The target was 4-oxalocrotonate tautomerase, a bacterial enzyme. Its site for the binder consisted mostly of loops, with a few helical residues and a phenylalanine from a strand, and it mixed charged groups with hydrophobic patches.

Target sequence: MPSSLIEVRREYTPEQEVALIDAVHASLVAAFKIPEDDRFIRLASYAPHRMVNGLQPGAADSYTRVTIDCFAGRSIEAKRNLYRELADRLAVLGIERDQLSILLRESEPENWGSGGVPASDVDLGFEIRV

Starting minibinder, 85 residues: GPSEAEVREVTRDAKAALAEARRTGKASALTRFLDNHAGEPELLERVFEHLTDQQLAPTRRVLEAMGWREALRALLRVQARKRAQ

All structures and binding effects described here were inferred by computation, not observed in experiments.

At the start, the binder's second helix lay across target Phe71 and Pro109, and the loop after it met target Lys33 and Pro35. Its first and fourth helices lay against the target loop running from Val122 to Phe126. A script made each variant from the best design so far, the incumbent, and substitutions were carried forward only when computed binding went up.

The first variant combined Arg22Trp with Arg61Leu, and computed binding went down. Tryptophan touched target Phe126 as arginine had. Leu61, in the fourth helix, still met target Leu124 but gave up Gly125, along with a salt bridge and hydrogen bond to Asp123. Binder Ala27 also lost its backbone hydrogen bond to target Ser120, so no single cause stood out.

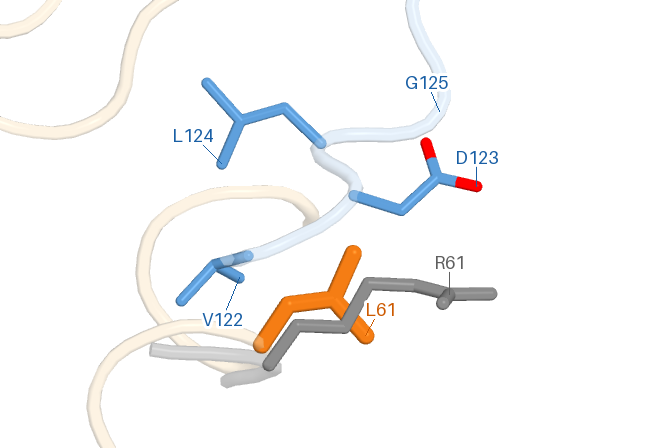
Arg61Leu beside target Asp123, Leu124 and Gly125, with the old side chain gray, the new one orange and target residues blue. Throughout, dashed lines are the polar contacts of just the one model drawn; only those that persist from model to model count as bonds in the text.

Arg22Gln alone left computed binding about the same. Glutamine rested on target Phe126 just as arginine had, suggesting that this first-helix contact did not need a positive charge.

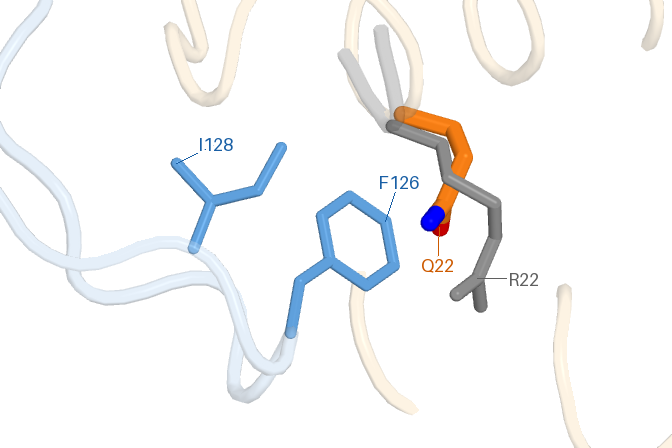
Arg22Gln with target Phe126 and Ile128.

With Gly25Ala and Arg61Tyr, computed binding held level. Binder loop residue 25 only grazed the target in either form. Tyr61 lost the polar bonds to target Asp123 but lay against both Leu124 and Gly125, so the salt bridge appeared dispensable when that packing survived.

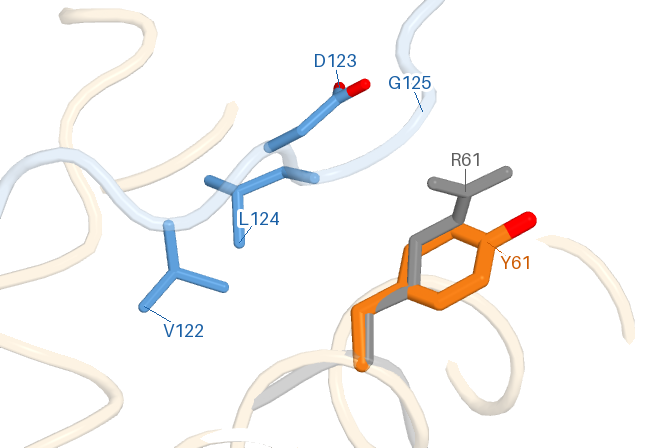
Arg61Tyr with target Asp123, Leu124 and Gly125.

Ala21Gln with Gly25Phe sent computed binding far down, and the complex could not be modelled reliably. Binder Ala21 had sat against target Phe126, and Gly25 near target Leu124. Larger residues may have crowded that target loop, but there were no dependable contacts to confirm it.

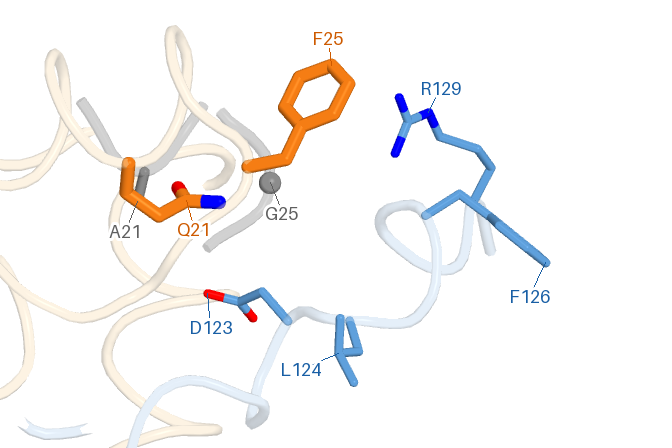
Ala21Gln and Gly25Phe with target Leu124, Phe126 and Arg129.

When Arg32Lys was paired with Pro58Ala, computed binding went up, and this variant became the incumbent. Lys32, in the second helix, preserved the salt bridge to target Glu108 and the packing on Ala72 and Pro109. Ala58, in the fourth, touched target Leu124 and Phe126 as proline had. These contacts did not explain the gain. Alanine generally suits a helix better than proline, but neither substitution was tested alone.

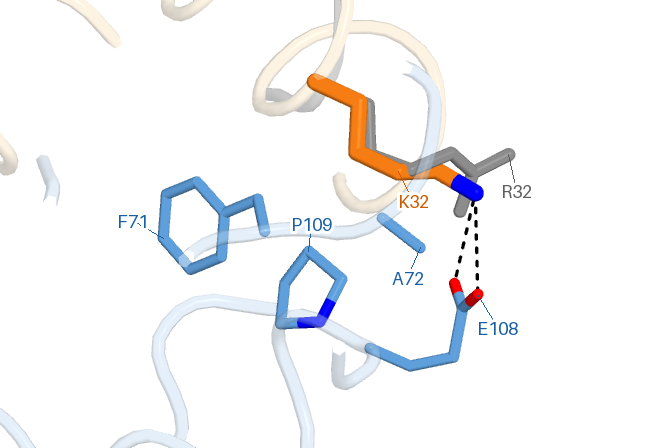
Arg32Lys with target Ala72, Glu108 and Pro109.

Thr31Phe and Asn36Asp together brought computed binding sharply down, leaving no trustworthy model of the complex. Binder Thr31 had fitted against target Phe71 and Pro109, where an aromatic ring may have been too bulky. Alternatively, Asp36 may have put unwelcome negative charge next to the binder's own Asp35.

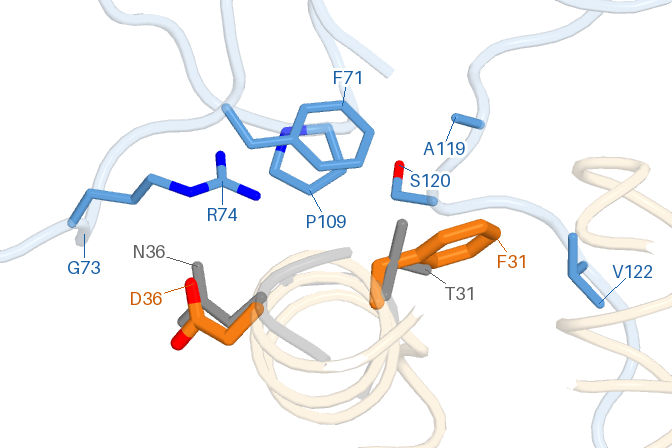
Thr31Phe and Asn36Asp with target Phe71, Arg74 and Pro109.

Thr31Leu came next, and computed binding went up. Leucine retained target Phe71 and Pro109 and also reached Ala119, probably filling this nonpolar patch better than the short, partly polar threonine. The gain came even though binder Ala27 and Val62 lost touch with target Val122, and binder Arg61 lost its hydrogen bond to target Asp123. Leu31 joined the incumbent.

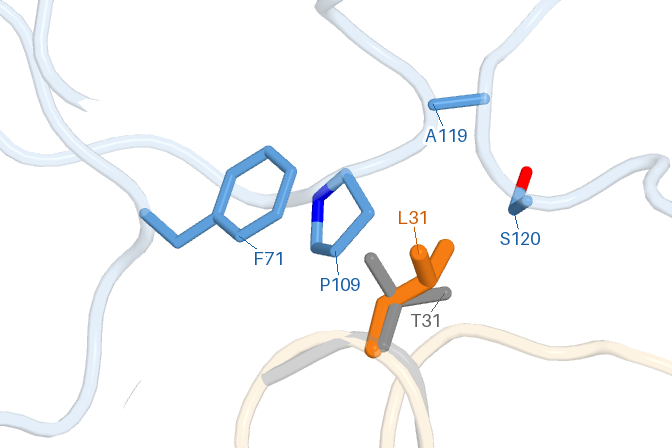
Thr31Leu with target Phe71, Pro109 and Ala119.

For Ala21Val with Ser28Phe, computed binding went far down. Val21 pressed on target Phe126 while binder Arg22 lost that contact. In the second helix, Phe28 met target Glu110 and Ser120 in place of Pro109, and the backbone bond from binder Ala27 to target Ser120 disappeared. Added bulk at either position may have unseated the binder.

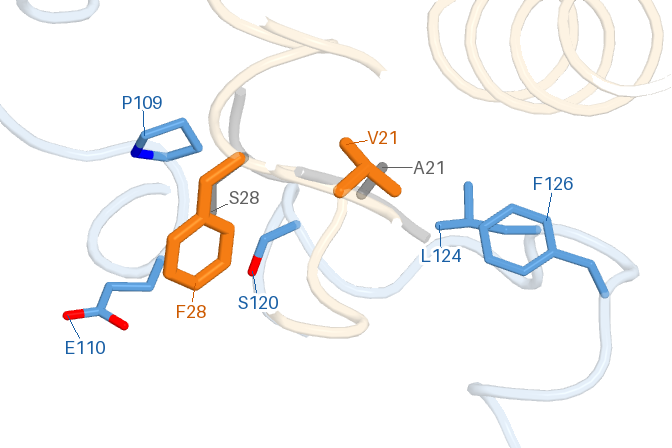
Ser28Phe and Ala21Val with target Pro109, Glu110, Ser120 and Phe126.

Ala21Trp with Arg69Lys took computed binding down. Lys69, in the fifth helix, maintained the salt bridge to target Asp37. Trp21 leaned on target Leu124, which alanine had only brushed, but binder Arg22 parted from target Phe126 and binder Leu31 from target Phe71. The large ring seemed the likelier source of disruption.

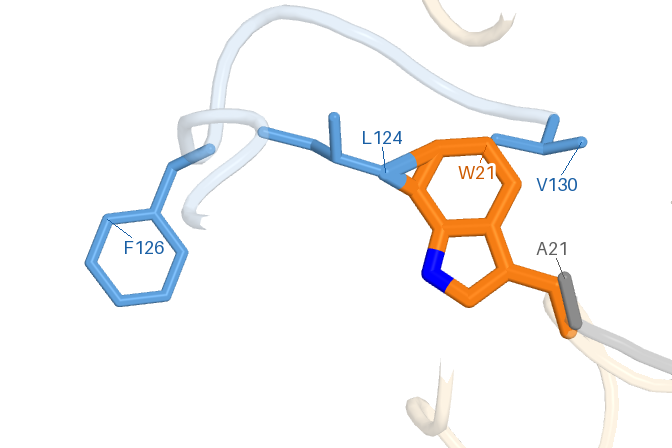
Ala21Trp with target Leu124, Phe126 and Val130.

Pairing Ala21Gly with Arg69Lys left computed binding essentially unchanged. Glycine skimmed target Leu124 and Phe126 as alanine had, and Lys69 again paired with target Asp37. Since lysine was tolerated here, tryptophan was probably responsible for the preceding loss.

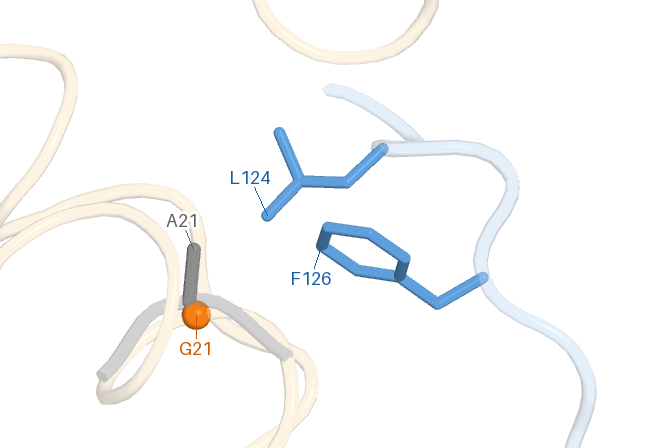
Ala21Gly with target Leu124 and Phe126.

After Arg22Met and Gly39Ser, computed binding went down steeply. Methionine preserved the contact with target Phe126. Ser39 kept glycine's backbone hydrogen bond to target Lys33, added another hydrogen bond, and touched Lys33, Ile34 and Pro35, while binder Glu40 lost contact with target Lys33. The binder loop may have depended on a backbone shape that glycine adopts more easily, although methionine could not be ruled out.

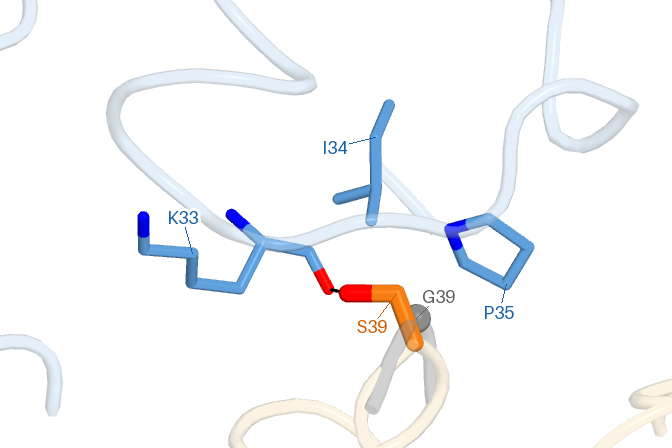
Gly39Ser with target Lys33, Ile34 and Pro35.

In the variant carrying Ala27Met and Ala58Thr, computed binding went down. Thr58 kept alanine's contacts with target Leu124 and Phe126. Met27 still touched target Leu124 but lost both the packing and the backbone bond to Ser120, and binder Leu31 left target Phe71. The longer side chain may have propped the second helix away from the surface.

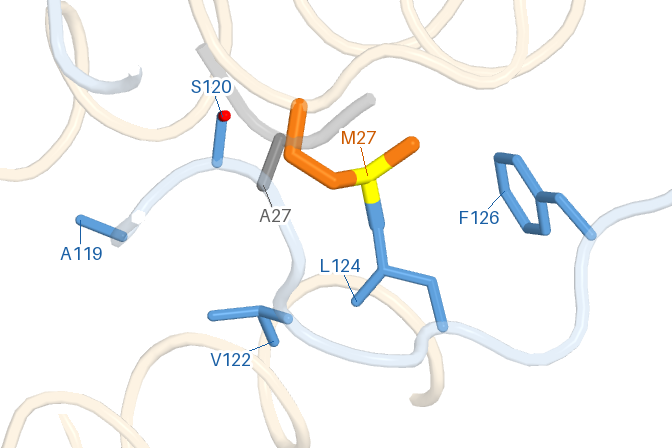
Ala27Met with target Ser120, Val122 and Leu124.

Ala21Leu with Glu40Arg moved computed binding down. Arg40 lay against target Lys33 as glutamate had, but now brought like charges together. Leu21 found no lasting partner, binder Arg22 lost target Phe126, and binder Ala27 no longer packed against target Ser120 or Leu124. Either charge or bulk could have been responsible.

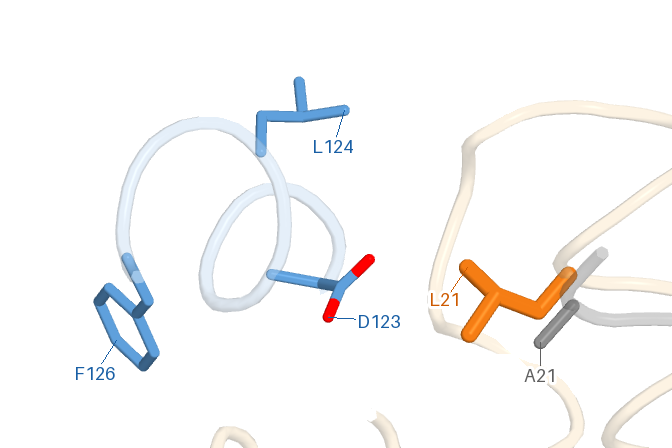
Ala21Leu with target Asp123, Leu124 and Phe126.

With Asp35Ser and Asn36Gln, both in the second helix, computed binding went up, and the pair was carried forward. Asp35 had formed a salt bridge with target Arg74 and a hydrogen bond to Met1, but it sat close to the target's negative Asp38. Serine surrendered those bonds and removed the like charge, while keeping the contact with target Phe71 and the backbone bond to Arg74. Gln36 traded asparagine's hydrogen bond to target Arg74 for one to the Gly73 backbone, and lay along Arg74. Relief of repulsion, glutamine's longer reach or both may have helped.

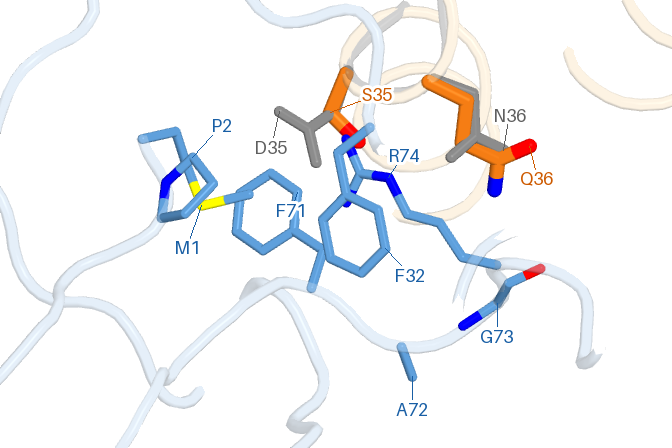
Asp35Ser and Asn36Gln with target Met1, Phe71, Gly73 and Arg74.

Ser35Trp combined with Gly39Val drove computed binding far down. Tryptophan spread over more of the target, including Met1, Pro2, Phe32 and Ile34, but binder Gln36 lost its hold on target Gly73 and Arg74. Val39 touched target Phe32 and Lys33 without making glycine's backbone bond. The extra packing apparently could not make up for the displaced polar contacts.

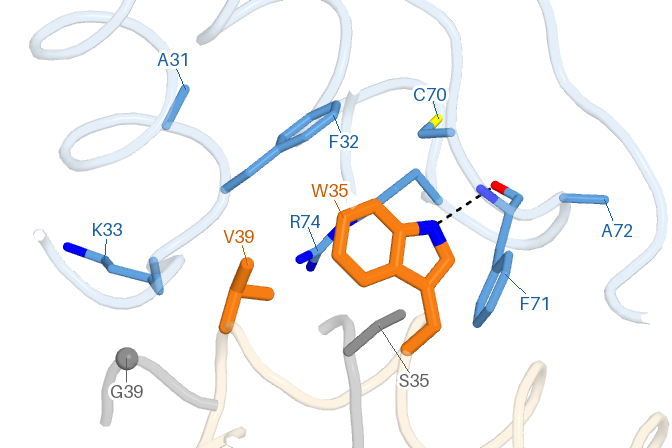
Ser35Trp and Gly39Val with target Phe32, Lys33, Phe71 and Arg74.

When Leu31Glu accompanied Ala58Ile, computed binding went down sharply, and no reliable bound arrangement emerged. Burying a carboxylate against target Phe71, Pro109 and Ala119 would probably have been costly, though the branched isoleucine near target Phe126 may also have contributed.

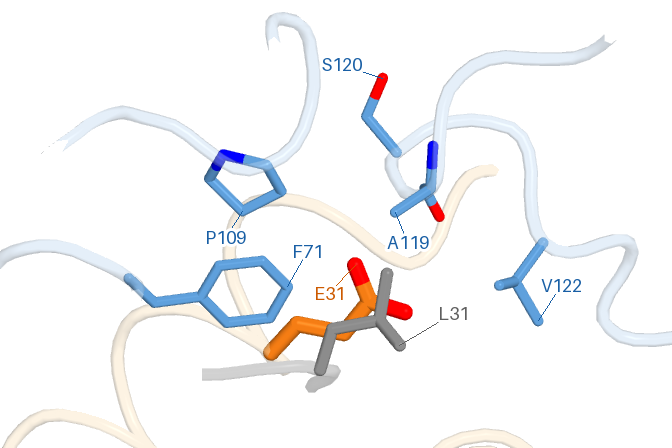
Leu31Glu with target Phe71, Pro109 and Ala119.

Gly39Ala on its own brought computed binding down. Like serine, alanine kept the backbone bond to target Lys33 and added packing on Lys33, Ile34 and Pro35, while binder Glu40 lost its contact. A single methyl group was enough to carry a cost, supporting the inference that this loop preferred glycine.

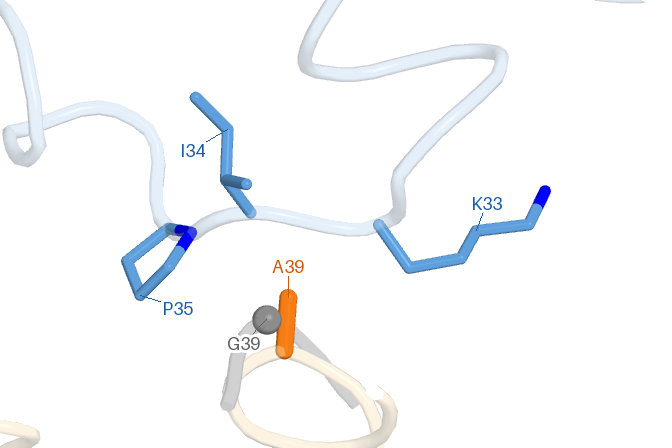
Gly39Ala with target Lys33, Ile34 and Pro35.

The best design overall carried Thr31Leu, Arg32Lys, Asp35Ser, Asn36Gln and Pro58Ala. Its computed binding was far above that of the starting design, and its interface was predicted with confidence.

Final sequence: GPSEAEVREVTRDAKAALAEARRTGKASALLKFLSQHAGEPELLERVFEHLTDQQLAATRRVLEAMGWREALRALLRVQARKRAQ

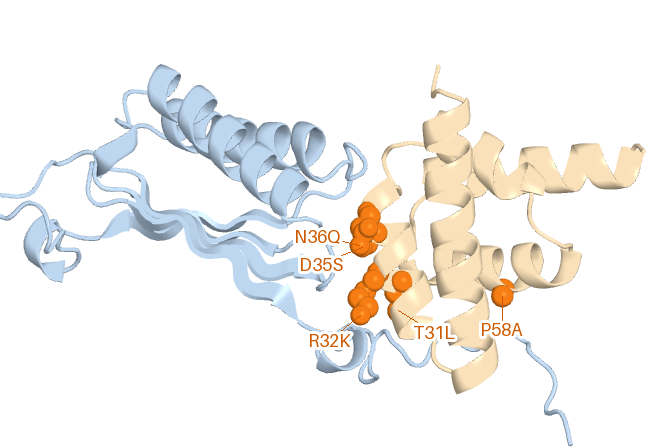
The whole final complex, with the target pale blue, the binder pale orange and side chains that differ from the start as orange spheres.

The predictions favored a binder anchored by its second helix, with a medium-sized aliphatic side chain at position 31 against target Phe71, Pro109 and Ala119. Leucine there was the only gain traced to a single substitution. Around it, the preferred design had lysine at 32 facing target Glu108, a small neutral residue at 35, and glutamine at 36 reaching the backbone of target Gly73. On the flanks, it had alanine at 58 against target Phe126, a side chain at 61 able to cover target Leu124 and Gly125, and a positive charge at 69 for target Asp37.

The predictions also favored small residues where the chains came close: alanine or glycine at binder position 21, alanine at 27 for the backbone bond to target Ser120, and glycine at 39 beside target Lys33. Any side chain at 39 was best avoided. So, on the less certain evidence of paired substitutions, were an aromatic ring or negative charge at 31 and bulk at 21, 27, 28 or 35. Larger side chains often made new contacts in the models, but usually at the expense of those their neighbors already had.